The target was a plasmid stabilization protein from Alicyclobacillaceae.

Target sequence: MIEQVLWSLESLRFLQSITSSHFTPDETSIYRRNLMNEIEQKIIVLGTSMPSKEEQYLGTYRVVVDRHKVYYSLDPLGTVAYIESIKHMRMQ

Starting nanobody, numbered sequentially along the chain: EVQLVESGGGLVQPGGSLRLSCAASGSIFGLNFLAWYRQAPGKGRELVAGITVGGYPVYADSVKGRFTISRDNAKNTLYLQMNSLRPEDTAVYYCAFRRLPGSGTNVDTYWGQGTLVTVSS

Predicted structure:
């Protein structure tokens, strides 16, 4: 069972890049926090059920949260998930 | 079949340093999460440091800034440099990896035999 979720620098940079001319900094901050929580919960629930099939992400697992593809790997015991990359579906 | 052999453990005083090696009989790099675990007497195994599938180093909070994980792909060897050792670092240290691909279970996890590190004055 996954007990901890860790975030790569790349994935944290992606989250920090989320901005909109339509949202205040406070609204964007709330969205980021909620997105992070949803990502972590979905990773914990799905675990190893959705292996990535894309060649560049082989060896990882994938979940989709609010139009974001989230790629993560597991440590050998399967208790720590490490988020390798996040891509927005419309941008990739 | 890949075999893992740890070495470099021993007795060291607090504040000292050790370098652990994990030699593999075959290629363990690419597409694998590589890790060092430790197990103190009467406790479970805990992740100490790892190199993720994407090649990114990760560390337990208790060792950040003191331990450095590294690898030498040509030698199929994983390393753990341990500096500023403390008595609470005393444990048997194991290297491990999870076999790819399609491994949705723990049946494909490989472990070394372990190497004892004792930190005592």
């Amino acid at each position: 069972m996954i007990e901890q979720v860790l975030w790569s620098l790349e994935s944290l940079r992606f989250l920090q890049s989320i901005t909109s001319s339509h949202f205040t900094p406070d609204e964007t901050s709330i969205y980021r926090r909620n997105l992070m929580n949803e990502i972590e919960q979905k990773i914990i629930v799905l675990g190893t059920s959705m292996p990535s099939k894309e060649e560049q992400y082989l060896g990882t697992y994938r979940v989709v949260v609010d139009r974001h593809k989230v790629y993560y790997s597991l440590d050998p015991l399967g208790t720590v998930a490490y988020i390798e990359s996040i891509k927005h579906m419309r941008m990739q | 079949e890949v075999q893992l052999v740890e070495s470099g453990g021993g007795l060291v005083q607090p504040g000292g340093s050790l370098r652990l090696s994990c030699a593999a009989s075959g290629s363990i790099f690419g597409l694998n999460f590589l890790a060092w675990y430790r197990q103190a007497p009467g406790k479970g195994r805990e992740l100490v440091a790892g190199i993720t599938v994407g090649g990114y180093p990760v560390y337990a909070d208790s060792v950040k800034g003191r331990f450095t994980i590294s690898r030498d792909n040509a030698k199929n060897t994983l390393y753990l440099q341990m500096n500023s050792l403390r008595p609470e670092d005393t444990a048997v240290y194991y290297c491990a990896f999870r076999r790819l691909p399609g491994s949705g279970t723990n049946v494909d996890t490989y472990w070394g035999q372990g190497t004892l590190v004792t930190v005592s004055s």

All structures and binding outcomes described here were predicted by computation, not measured.

## Variant 1: F33Y and G104S

In the nanobody's CDR1, F33 lay against target S73, L74, D75 and P76, whereas G104 in CDR3 had no lasting contact. With F33Y and G104S, the modelled interface deteriorated sharply, and no reliable binding arrangement emerged. The tyrosine hydroxyl may have crowded a close fit, although the serine could also have contributed.

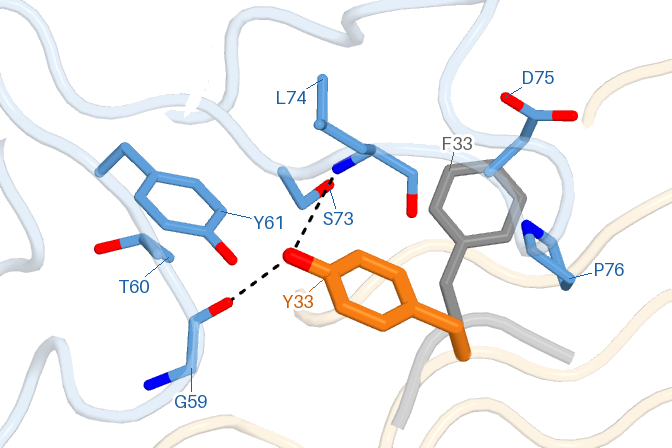
F33Y near target S73, L74, D75 and P76, with the old side chain gray, the new one orange and target residues blue. Only one of the repeated predictions is pictured each time, with dashes for its possible hydrogen bonds; a bond that most other predictions lack is treated as absent in the text.

## Variant 2: A35V and V53H

A35V enlarged a CDR1 residue resting on target P76. V53H replaced a CDR2 valine that touched target G59, T60 and S73 and hydrogen-bonded through its backbone to target E84. A much weaker binder was predicted. The complex could not be modelled confidently, perhaps because one or both sites lacked room for extra bulk.

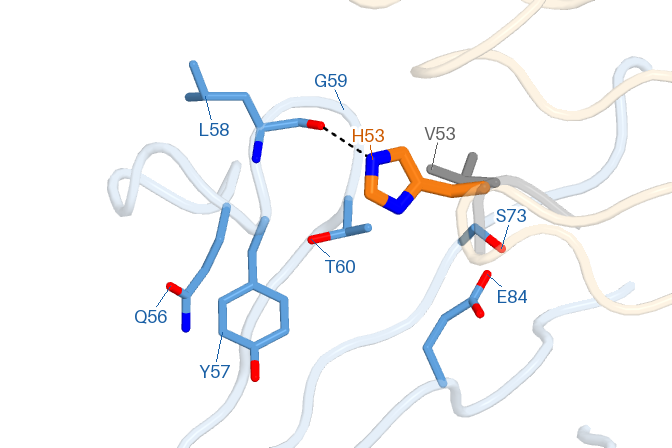
V53H beside target G59, T60, S73 and E84.

## Variant 3: Y56W and G104A

Y56W exchanged the CDR2 ring lying on target Y82, and G104A altered a residue without a steady partner. The modelled interface was essentially as good as before, so the starting design remained the template. W56 still met target Y82 and A104 stayed free, while nanobody V58 lost target L6. The larger ring apparently offered little.

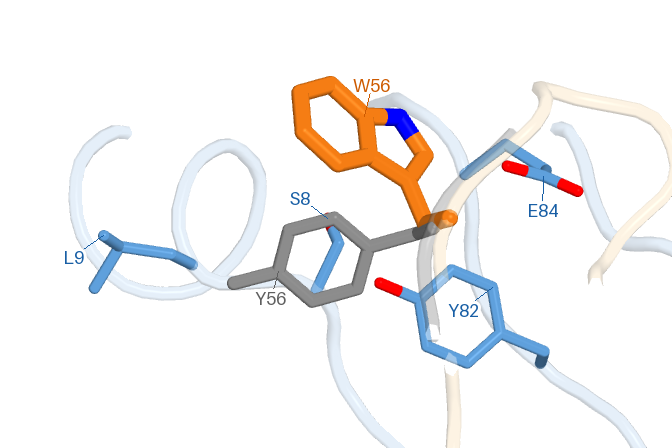
Y56W near target Y82 and E84.

## Variant 4: L34T and Y56F

L34T changed a CDR1 residue with no persistent target contact, while Y56F removed the hydroxyl from the ring against target Y82. The modelled interface improved, and this variant became the template. F56 kept the packing, T34 remained unengaged, and nanobody R98 lost a hydrogen bond to the backbone of target P76. These contacts did not explain the gain.

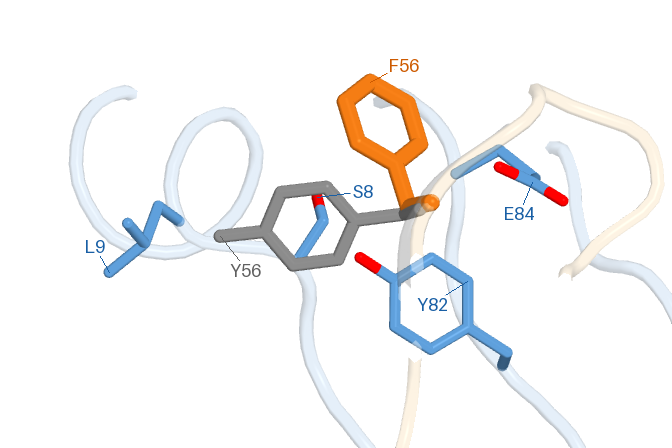
Y56F next to target Y82.

## Variant 5: F33P and P101F

F33P removed the ring spanning target S73 to P76, and P101F replaced a CDR3 proline touching target Y61. This variant was expected to be a weaker binder than the template. P33 reached only target L74, F101 merely grazed target L58, and nanobody F56 shifted from target Y82 to S8 and E10. Reduced coverage at position 33 was a plausible cause.

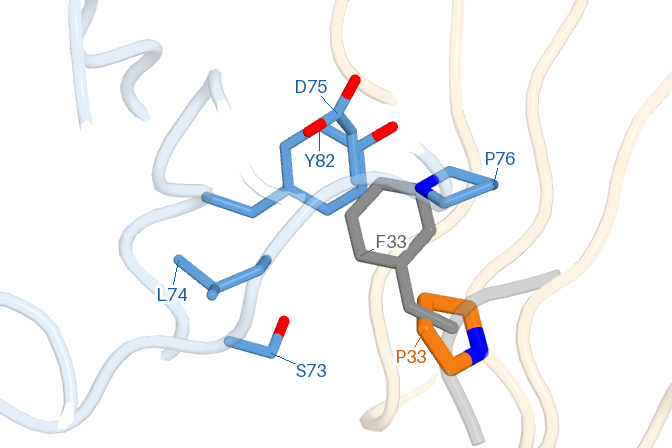
F33P facing target S73, L74, D75 and P76.

## Variant 6: V53I and L100P

V53I lengthened the valine contacting target G59, T60 and S73, while L100P replaced a CDR3 leucine on target G59. The modelled interface deteriorated markedly. I53 kept its backbone bond but traded packing on target S73 for E84, and P100 had no stable contact. Either a poorer fit at 53 or a proline-constrained CDR3 could have been responsible.

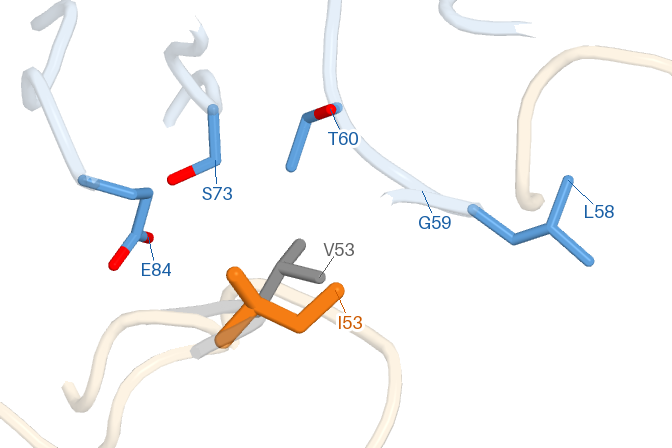
V53I among target G59, T60, S73 and E84.

## Variant 7: V53A and L100I

V53A shortened the same valine, and L100I rearranged the branching of the side chain on target G59. The prediction was for a weaker binder. I100 retained its contact and nanobody R98 gained some with target L74 and P76, but A53 kept only its backbone bond to target E84. Alanine probably underfilled the space that valine had occupied.

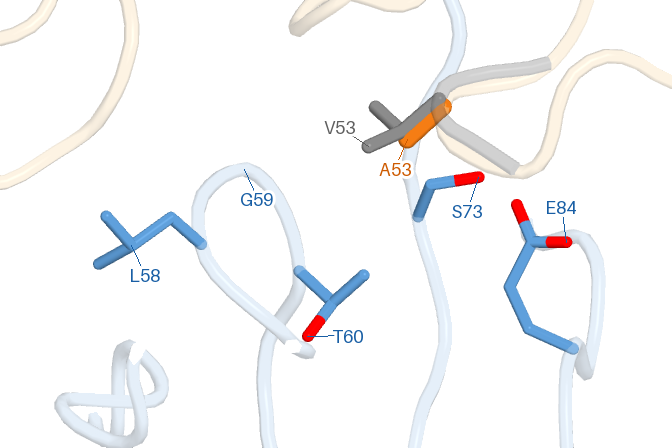
V53A opposite target G59, T60, S73 and E84.

## Variant 8: A96L and P101N

In CDR3, A96 touched target P76 and P101 touched target Y61. Introducing A96L and P101N made the modelled interface far worse, leaving no dependable placement of the nanobody. Leucine may have been too large for the space beside target P76, though the two mutations could not be separated.

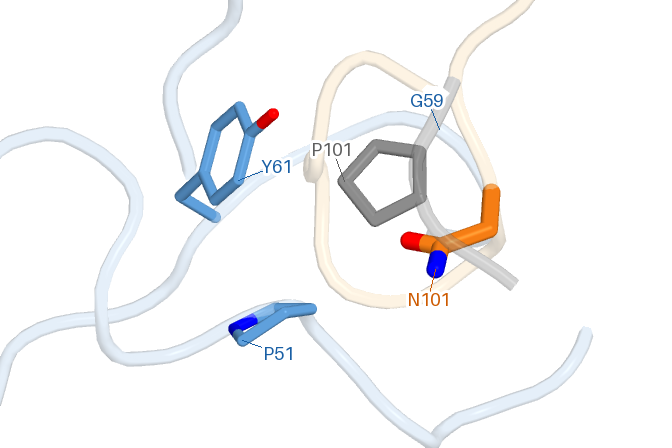
P101N near target P51, G59 and Y61, with the variant superimposed on the template's pose.

## Variant 9: F56L and R98N

F56L removed the ring against target Y82, and R98N shortened a CDR3 residue lying on target P76. The modelled interface deteriorated. N98 preserved its contact, whereas L56 met target E84 instead of Y82. Losing the tyrosine for an acidic neighbour, a poor match for leucine, may have accounted for the decline.

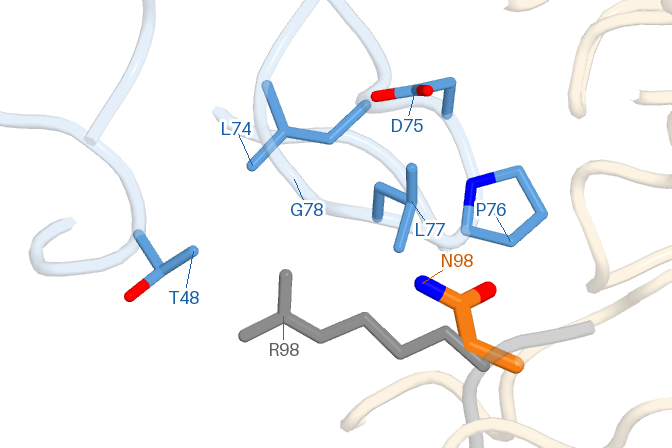
R98N beside target L74, D75 and P76.

## Variant 10: G54E and P101D

G54E added an acid in CDR2, where the glycine backbone bonded to target E84, and P101D placed another at the contact with target Y61. The result was expected to be a far weaker binder. E54 kept the backbone bond but brought its negative charge close to target E84, making repulsion likely. D101 had no steady partner.

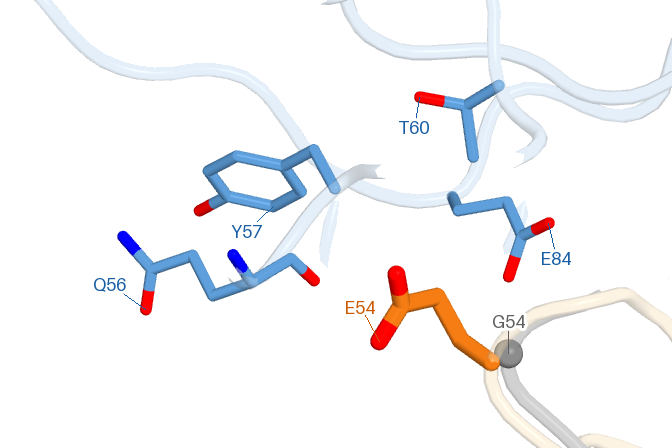
G54E near target Q56, Y57, T60 and E84.

## Variant 11: T52I and R98V

T52 in CDR2 packed against target Y82 and hydrogen-bonded to target E84, while R98 rested on target P76. After T52I and R98V, the modelled interface deteriorated severely and the nanobody sat differently. Both residues kept their packing partners, but isoleucine has no hydroxyl, and the lost bond to target E84 probably mattered.

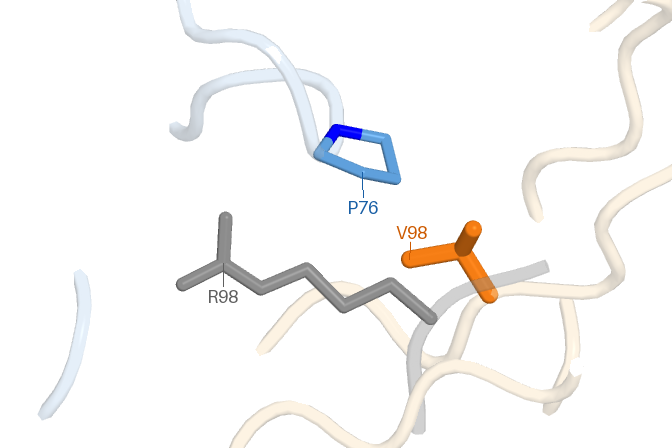
R98V near target P76, with the template superimposed on the new pose.

## Variant 12: V53I and F97P

V53I again extended the side chain against target G59, T60 and S73, now alongside F97P at a CDR3 residue that only brushed target P76. A much weaker binder was expected, and no convincing complex was obtained. Proline may have distorted the base of CDR3, so isoleucine's own effect remained uncertain.

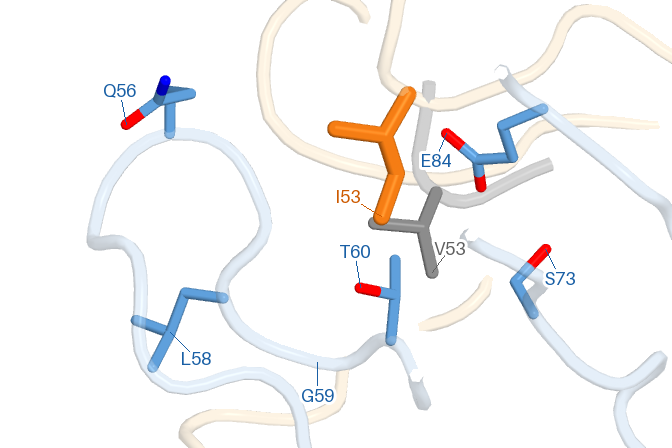
V53I close to target G59, T60, S73 and E84.

## Variant 13: G54R and F56S

G54R introduced a basic side chain at the backbone bond to target E84, while F56S removed the ring on target Y82. This variant was expected to be a stronger binder and became the template. R54 retained that bond, added one to the backbone of target Q56, and lay against target Y57, T60 and E84. S56 both touched and hydrogen-bonded to target Y82. Either the new bonds or the complementary charge could have helped.

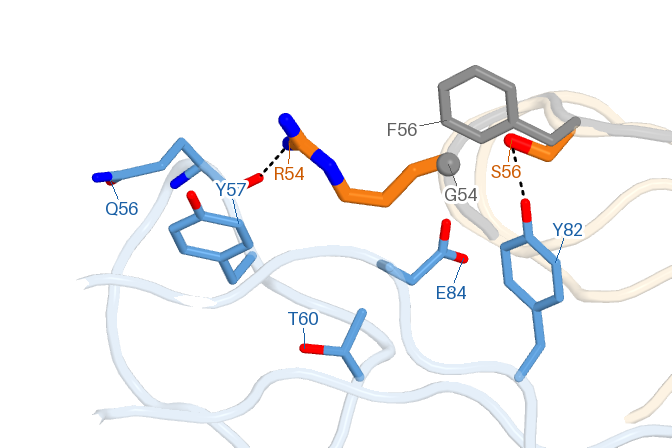
G54R and F56S with target Q56, Y57, T60, Y82 and E84.

## Variant 14: A96K and R98H

A96K and R98H changed two CDR3 residues that both contacted target P76. The modelled interface deteriorated greatly, with no trustworthy docking arrangement. As with leucine earlier, a long side chain at 96 may not have fitted, and burying lysine's charge would add a further cost.

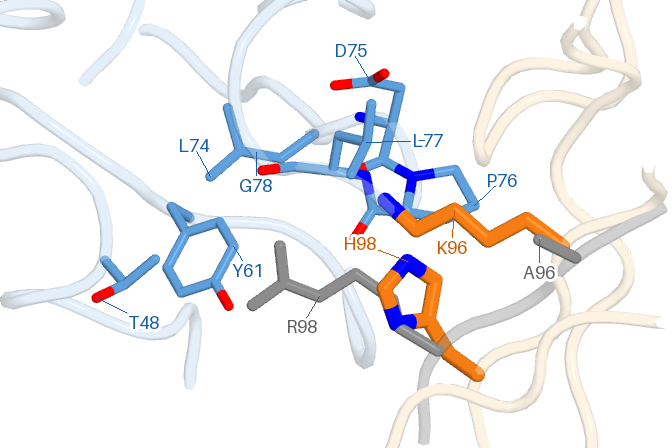
A96K and R98H around target P76, with the variant superimposed on the template's pose.

## Variant 15: V58I and P101Y

V58I enlarged a CDR2 residue touching target L6 and Y82. P101Y replaced a proline that, in this template, met target P51, G59 and Y61. The modelled interface improved, and both mutations were carried forward. I58 touched only target Y82 and Y101 had no steady contact, but target Y61 gained a hydrogen bond from nanobody R98 and packing from L100. The benefit may therefore have come indirectly, through a rearranged CDR3.

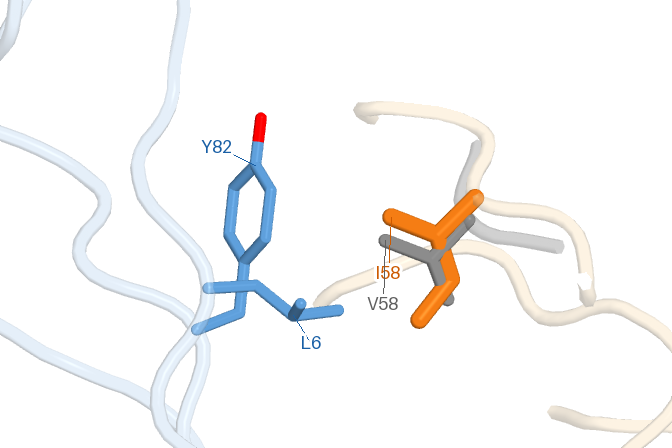
V58I beside target L6 and Y82.

## Variant 16: R54G and R98N

R54G removed the arginine reaching target Q56, Y57 and E84. R98N replaced one that bonded to target Y61 and lay on L74 and P76. Predicted binding hardly changed, and the template was retained. G54 kept only its backbone bond, and N98 only target P76. Other contacts shifted, with nanobody I58 gaining target L6 and T105 gaining target P51. These may have compensated, and neither arginine appeared indispensable.

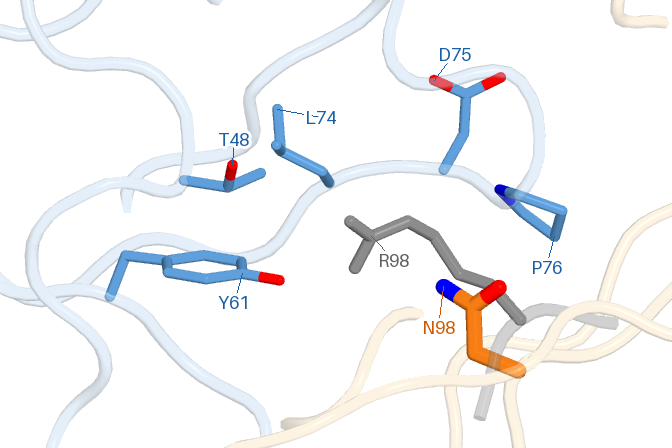
R98N near target Y61, L74 and P76.

## Variant 17: T52I and V107I

T52I again removed the hydroxyl bonded to target E84 from a residue lying on target Y82, while V107I altered a CDR3 residue with only a glancing contact to target Y61. The modelled interface was much poorer, and the nanobody could not be placed with confidence. This second decline with T52I supported a role for the hydroxyl, although the mutation was never tested alone.

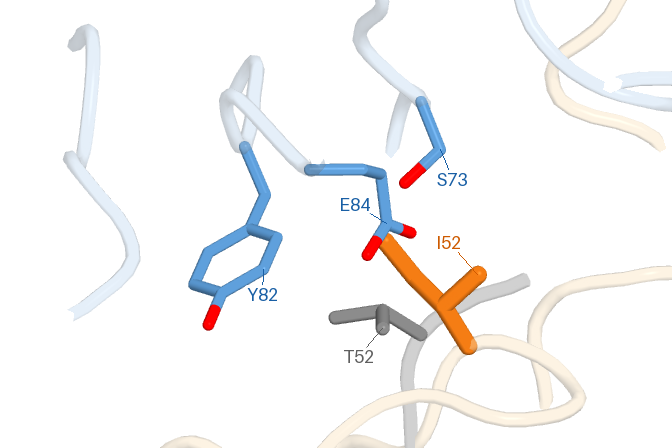
T52I among target S73, Y82 and E84, with the variant superimposed on the template's pose.

## The resulting design and the target's preferences

Variant 15 was the best overall, differing from the start by L34T, G54R, Y56S, V58I and P101Y. Its interface was modelled confidently, and it was expected to be a far stronger binder than the starting nanobody.

Final sequence: EVQLVESGGGLVQPGGSLRLSCAASGSIFGLNFTAWYRQAPGKGRELVAGITVRGSPIYADSVKGRFTISRDNAKNTLYLQMNSLRPEDTAVYYCAFRRLYGSGTNVDTYWGQGTLVTVSS

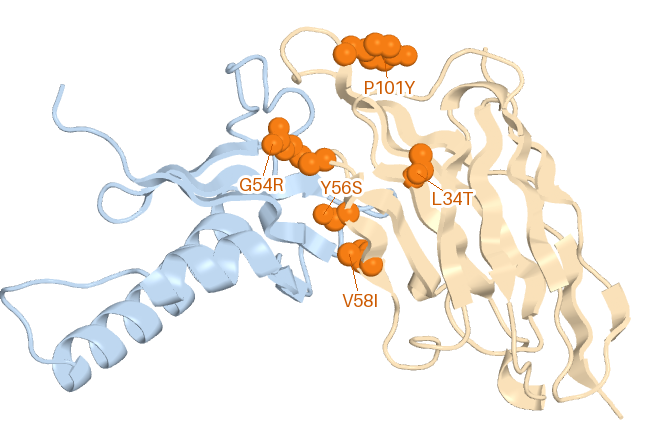
The final complex, with the target pale blue, the nanobody pale orange and the side chains differing from the start as orange spheres.

Around target S73 to L77, the predictions favored phenylalanine at nanobody position 33 and small alanines at 35 and 96. The framework residues Y37, L47 and W111 also contacted this region and nearby target V80, but were never varied. Around target G59, T60, Y82 and E84, they favored a hydroxyl-bearing threonine at 52, valine at 53, and arginine or glycine at 54. Position 56 accepted a ring or a hydrogen-bonding serine against target Y82, while R98 and L100 engaged target Y61 in the best design.

Because every variant carried two mutations, these preferences remained inferences. The predictions disfavored extra bulk at 35 and 96, resizing V53, removing the hydroxyl at 52, placing an acid beside target E84, and introducing proline at 33, 97 or 100.